# Designing a nanobody against Acinetobacter puyangensis MutT

The target is the 8-oxo-dGTP pyrophosphatase MutT of Acinetobacter puyangensis, a member of the NUDIX family. The site spans a helical face, an acidic loop beside it, and a strand running into another loop. All structures and binding outcomes here come from computation, and none has been measured.

Target sequence: MIRHKVCPIVLKKNQARLDILLFQHPNAGIQLVKGTPDPDEDLIQAAARELWEESGLKVNPDSLHYLGEKIFSIVNQQWHFYYCESNENRMQWSWQTIDDHGHTFDFFWSDLHNIHQKMKDWKMHPVFSDVLLYIQKHFKQGHK

Starting nanobody: EVQLVESGGGLVQAGGSLRLSCVASGIDISNSRMAWYRQPPGNERDWVATILRDDGMYADSVKGRFTVSRDNAKNTLYLQMNSLEPEDTATYYCWDKIASIWGQGTLVTVSS

The predicted pose of the binder on its target:
């Protein structure tokens, strides 16, 4: 049975640059926030909750926009992507999760349009590198 | 044995207030993510509010009217419901992430 995940994508427009929010997991490398919906939880609400739980960022579910979905066969998961634009002023921060592991996640922004180059230097599970390329594809636009 | 027991439901007039309690036994809820859900008559269970540490997140339909809180000394989760409306009529359930369990529910009926 395929497992469903939600992935709340946080973007920040900084002049000509479109940044995406990522974090350093202490043991598993660079990731995006993602998680499993709770029982009977609407997916968009789950996306907002996972963002809050994993990063401390609290967004209104209504400010999230559906981007799409993708099946990742290597992990037997179907990911549902939502995105929002953020006014967050911090360039980086640390957040201690309350989950059963109590990890500290170190959040930072990365240039989405240069993400392929950045990924060369990161420890990152292949699912997350595929996710980043999927996201980049959706926001690829010619700008003057 | 791990249990969640809701109480505090009842009949209330529109505009009124109620406070629901969810007492946990067999687990320590002080670091748990917990939530309130409600099931209107003949409908699916809807998310209402979630508590993480001492902060809450709310469904749009209850934002500004409901407040979730926790008393760690009493191992109890609360839902303060103000400015109640007839559409708030439902059985209210608490849910705990650590045990992945539901309470039995407590009925709230809001009359116009």
């Amino acid at each position: 049975m395929i497992r469903h995940k939600v992935c709340p994508i946080v973007l920040k427009k900084n002049q000509a640059r479109l940044d995406i929010l990522l974090f350093q997991h202490p043991n598993a490398g660079i990731q995006l926030v993602k998680g499993t919906p709770d029982p009977d939880e609407d997916l968009i609400q789950a996306a907002a909750r996972e963002l809050w739980e994993e990063s401390g960022l609290k967004v209104n579910p209504d400010s999230l926009h559906y981007l799409g979905e993708k099946i990742f066969s290597i992990v037997n998961q179907q990911w549902h992507f939502y995105y929002c634009e953020s006014n967050e002023n911090r360039m980086q921060w640390s957040w201690q999760t309350i989950d059963d592991h109590g990890h500290t996640f170190d959040f930072f922004w990365s240039d989405l349009h240069n993400i392929h180059q950045k990924m060369k230097d990161w420890k990152m599970h292949p699912v997350f590198s595929d996710v980043l390329l999927y996201i980049q594809k959706h926001f690829k636009q010619g700008h003057k | 044995e791990v249990q969640l027991v809701e109480s505090g439901g009842g009949l209330v007039q529109a505009g009124g207030s109620l406070r629901l309690s969810c007492v946990a036994s067999g687990i320590d809820i002080s670091n748990s993510r917990m939530a309130w859900y409600r099931q209107p008559p003949g409908n699916e269970r809807d998310w209402v509010a979630t508590i993480l540490r001492d902060d809450g997140m709310y469904a749009d339909s209850v934002k500004g009217r409901f407040t979730v809180s926790r008393d760690n000394a009493k191992n109890t989760l609360y839902l303060q419901m103000n400015s109640l409306e007839p559409e708030d009529t439902a059985t209210y359930y608490c849910w705990d992430k650590i045990a992945s369990i539901w309470g039995q529910g407590t009925l709230v009926t809001v009359s116009s």

Residues are numbered sequentially along each chain, without an antibody numbering scheme. Each variant is made from, and compared with, the best design so far, called the template.

## CDR3 and the acidic loop

What happens with W to Y at position 95? This CDR3 tryptophan rests against target D38 and P39. The variant is predicted to bind far worse. It cannot be placed reliably on the target, perhaps because tyrosine offers proline less ring surface.

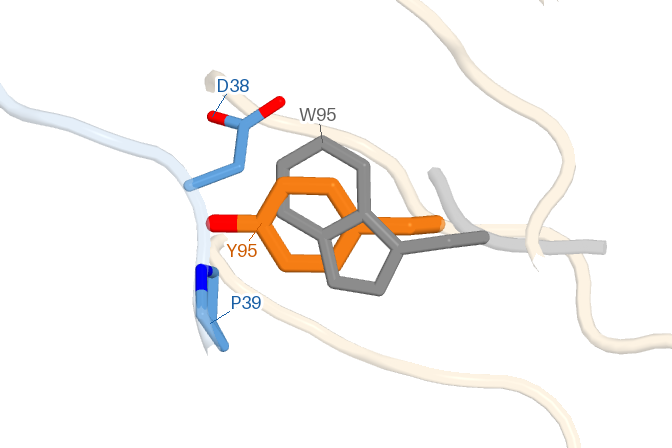
W to Y at binder position 95 near target D38 and P39, with the old side chain gray, the new one orange and target residues blue. The close-ups each come from a single predicted structure, whose polar contacts are dashed; the description keeps to bonds found in a majority of the models.

And W to L at position 95, replacing the same contact with D38 and P39? Computed binding goes down sharply, again with no dependable pose. Leucine keeps the hydrophobicity, so the broad, flat shape of tryptophan probably matters.

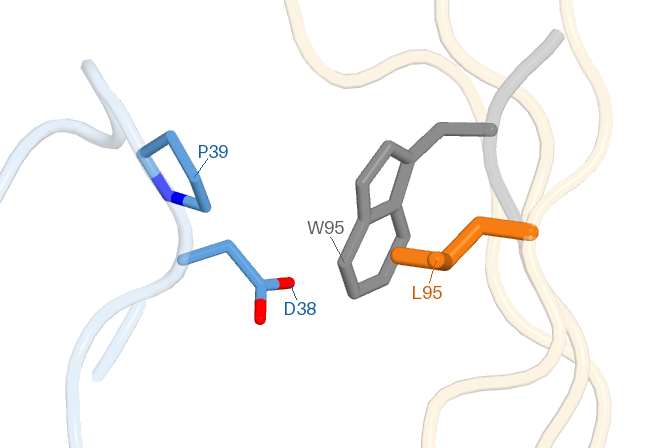
W to L at binder position 95, with target D38 and P39.

## Around the three CDRs

How do R to Y at position 53 and M to F at position 57 fare together? In CDR2, R53 hydrogen-bonds to the backbone of target Q96 and lies against I98, while M57 covers target A48, R49 and W52. The modelled interface improves, and this variant becomes the template.

Y53 now meets target W52 and I98, and F57 keeps methionine's partners. The pose shifts: framework Y37 and W47 gain packing on the acidic loop, while binder R33, L52 and D55 lose some elsewhere. Aromatic rings may suit the surface around target W52, but neither replacement can be credited alone.

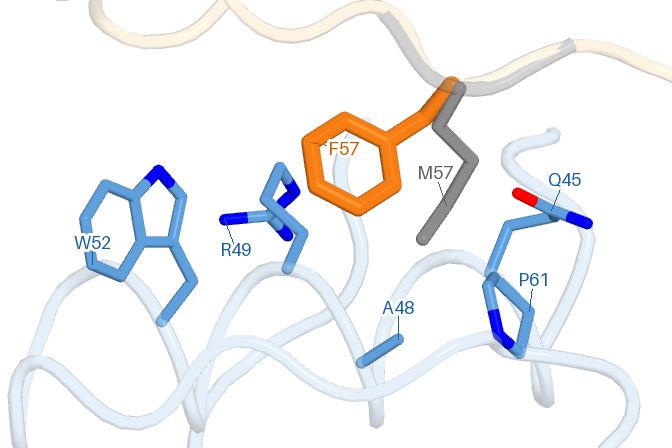
M to F at binder position 57, with the old binder laid onto the new pose and target Q45, A48, R49, W52 and P61 drawn.

What about I to F at position 29, a CDR1 residue with no lasting target contact? The result is a predicted gain, and F29 is carried forward. It makes no steady contact either, but the backbone of binder W47 gains a hydrogen bond to target D40, and binder D46 comes near that same like-charged residue. The effect may be indirect, as the contacts at position 29 do not explain it.

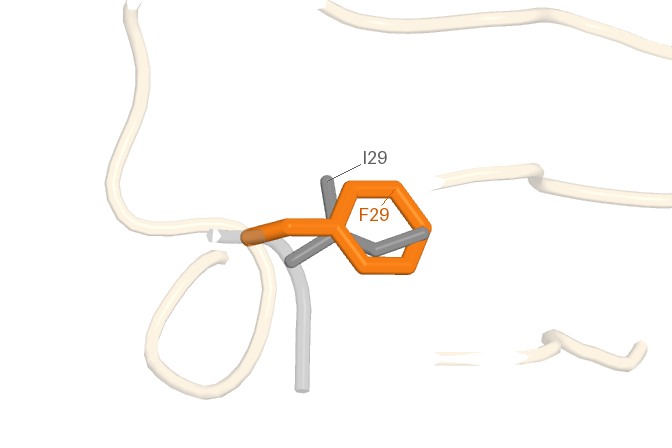
I to F at binder position 29, with no target residue close enough to draw.

What does K to R at position 97 do? This CDR3 lysine only grazes target D38. Computed binding stays about the same, so the template keeps lysine. Arginine forms a salt bridge with D38, but an exposed ion pair may barely repay the cost of displacing water.

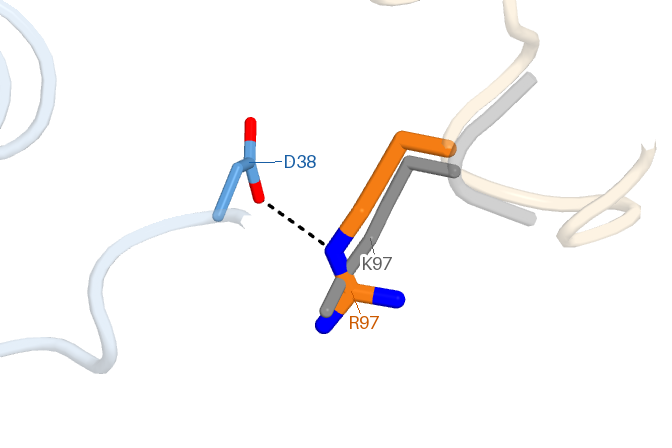
K to R at binder position 97, with target D38.

How does Y to N at position 53 affect the packing against target W52 and I98? The modelled interface deteriorates greatly. Asparagine scarcely reaches either residue, and the hydrogen bond from binder W47 to target D40 disappears. A short polar side chain probably cannot fill this space.

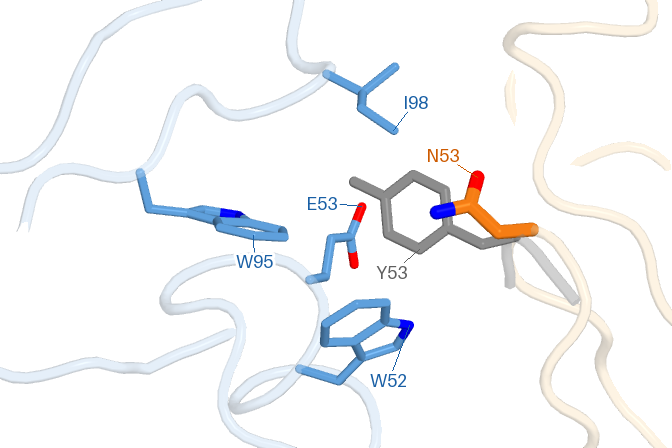
Y to N at binder position 53, with target W52, E53, W95 and I98.

What follows from W to I at position 95 together with K to N at position 97? The tryptophan lies on target D38 and P39, and the lysine brushes D38. There is a large predicted loss, with no trustworthy placement. Removing tryptophan could be enough, given the earlier variants, but asparagine's share is unknown.

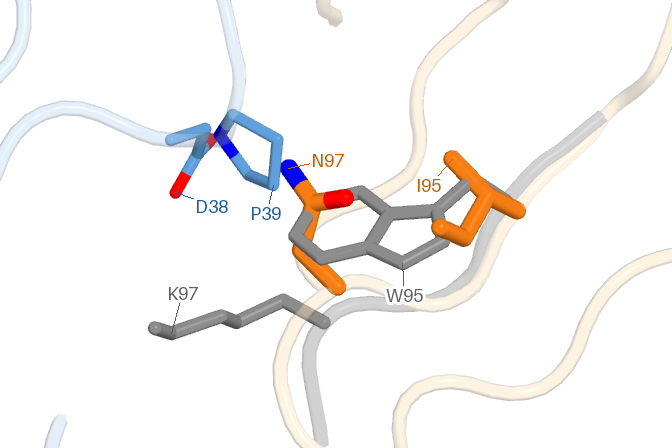
W to I at binder position 95 and K to N at position 97, laid onto the template's pose beside target D38 and P39.

## CDR2 and the helical face

What comes of L to Y at position 52, where leucine sits against target W52 and E53? This variant is predicted to bind much worse, and its pose is uncertain. Tyrosine may be too bulky for a spot so close to the helix.

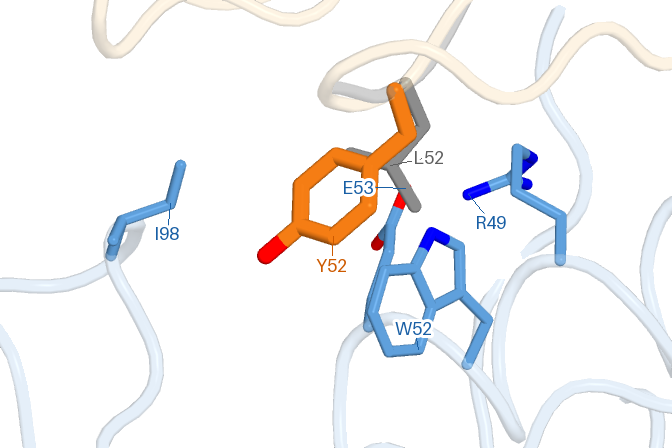
L to Y at binder position 52, with target R49, W52, E53 and I98.

What about T to R at position 50 combined with Y to F at position 53? T50 lightly touches target D38, E41 and R49, while Y53 leans on target W52 and I98. Computed binding falls steeply, leaving no reliable pose. Arginine might crowd or repel target R49, and phenylalanine lacks tyrosine's hydroxyl, but the two effects cannot be separated.

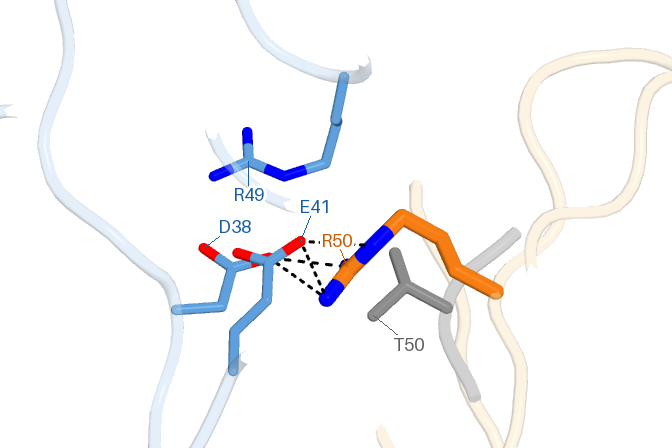
T to R at binder position 50, with target D38, E41 and R49.

How does F to Q at position 57 fare on the patch formed by target A48, R49 and W52? The predicted loss is large, and no clear binding arrangement emerges. A polar amide is probably a poor cover for alanine, tryptophan and the hydrocarbon stem of arginine.

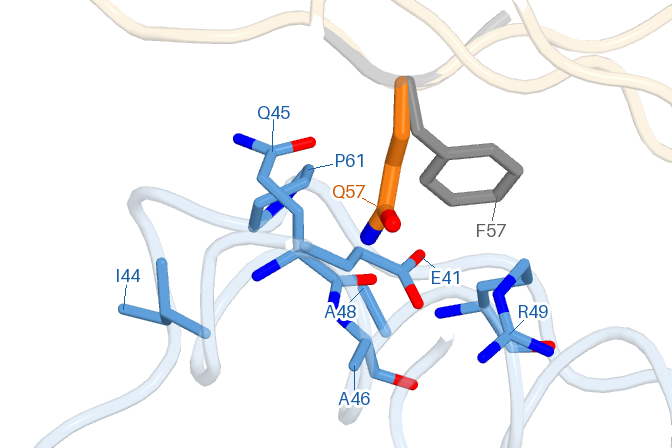
F to Q at binder position 57, laid onto the template's pose, with target residues including Q45, A48 and R49.

What happens with L to A at position 52, again replacing the contact with target W52 and E53? Computed binding goes up, and A52 enters the template.

Alanine touches target R49 and E53, and its backbone hydrogen-bonds to target W52. Binder Y53 gains a hydrogen bond to the backbone of target E53, and binder R33 and T50 add packing, although binder D55 loses its hydrogen bond to target W52. With alanine ahead of leucine and tyrosine far behind, a small side chain seems to let CDR2 settle closer to the helix.

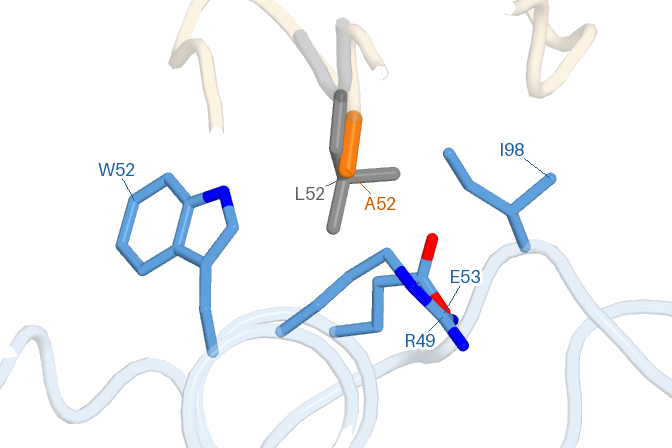
L to A at binder position 52, with target R49, W52, E53 and I98.

Does F to M at position 57, restoring the starting residue over target A48, R49 and W52, make a difference? The modelled interface deteriorates badly, and the binder's placement becomes doubtful. Methionine occupied this patch in the starting design, so the reshaped interface may have come to depend on a rigid ring.

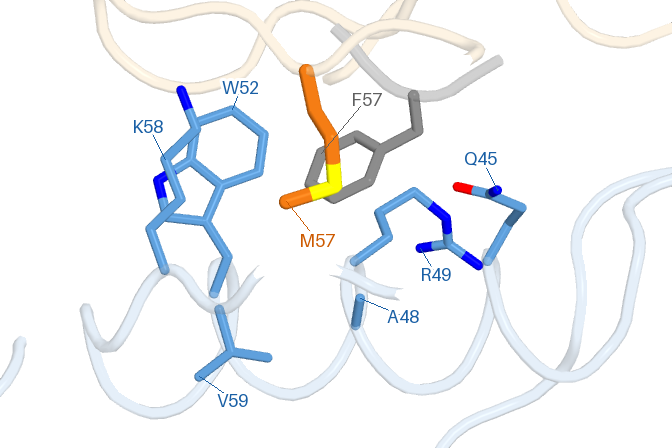
F to M at binder position 57, with target residues including A48, R49 and W52.

## Charged and aromatic contacts

What does K to R at position 97 do in the present template, where lysine forms a salt bridge with target D38? The variant is predicted to bind better and becomes the template.

R97 pairs with both target D38 and E53, despite approaching the positive R49. Binder R33 leaves target D38 and R49 and gains contact with I98, while binder D55 recovers its hydrogen bond to target W52. This replacement made little difference earlier, when it bridged only to D38. The surroundings created by A52 plausibly let arginine's broad charged group reach E53 as well.

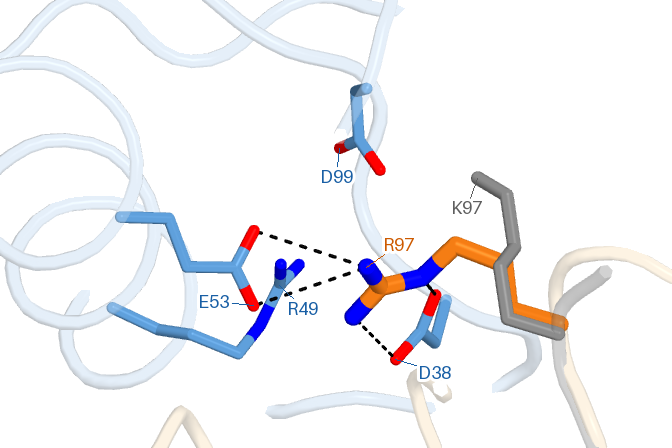
K to R at binder position 97, with target D38, R49, E53 and D99.

How does F to Q at position 57 fare in this setting, with the ring still on target A48, R49 and W52? Computed binding again drops a long way, without a credible pose. The added salt bridging apparently cannot substitute for nonpolar packing here.

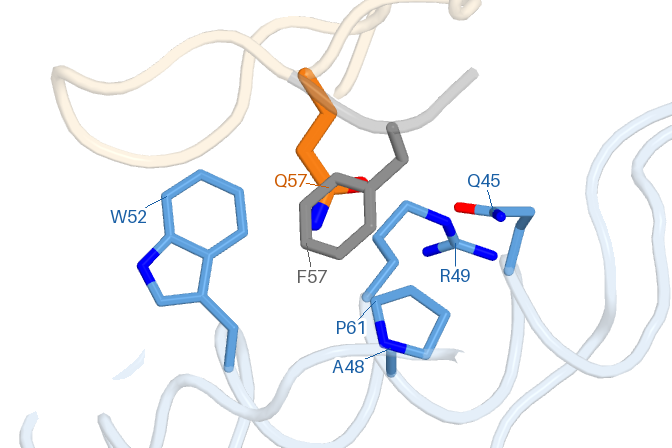
F to Q at binder position 57, with target Q45, A48, R49, W52 and P61.

What about R to Y at position 33 alongside Y to L at position 53? In CDR1, R33 forms salt bridges with target E53 and D99 and touches I98. Y53 contacts target W52, E53, W95 and I98 and hydrogen-bonds to the E53 backbone. The pair brings a large predicted loss.

Y33 still meets target E53 and I98 but cannot form salt bridges. L53 retains only target W52 and I98, and the hydrogen bonds from binder W47 and D55 vanish. Either replacement, or both, could be responsible.

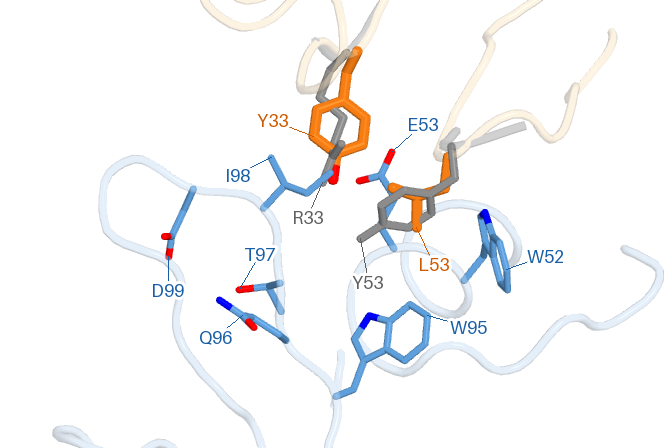
R to Y at binder position 33 and Y to L at position 53, with target residues including W52, E53, W95, I98 and D99.

## What this target wants

The best design carries F29, A52, Y53, F57 and R97. It is predicted to bind far better than the starting nanobody, and its interface is modelled with confidence.

Final sequence: EVQLVESGGGLVQAGGSLRLSCVASGIDFSNSRMAWYRQPPGNERDWVATIAYDDGFYADSVKGRFTVSRDNAKNTLYLQMNSLEPEDTATYYCWDRIASIWGQGTLVTVSS

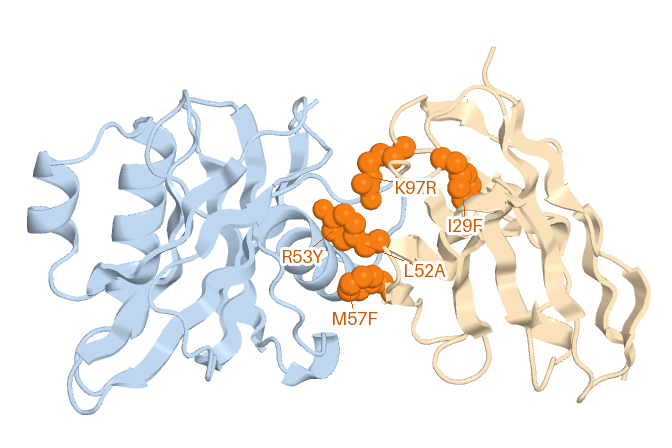
The final complex, with the target pale blue, the binder pale orange and side chains that differ from the start as orange spheres.

The predictions favor aromatic side chains at three binder positions: W95 on target D38 and P39, F57 on target A48, R49 and W52, and Y53 between target W52 and I98. They favor a small residue at binder position 52, next to the helix. With that in place, arginine at 97 can span target D38 and E53. Binder R33 complements target E53 and D99, though it is never varied alone. Framework Y37 and W47 hold the acidic loop, and F29 helps without a steady contact.

The predictions argue against smaller side chains at binder position 95, tyrosine at 52, asparagine at 53, and glutamine or a return to methionine at 57. They also disfavor R50 with F53, and Y33 with L53, although these are judged only as pairs.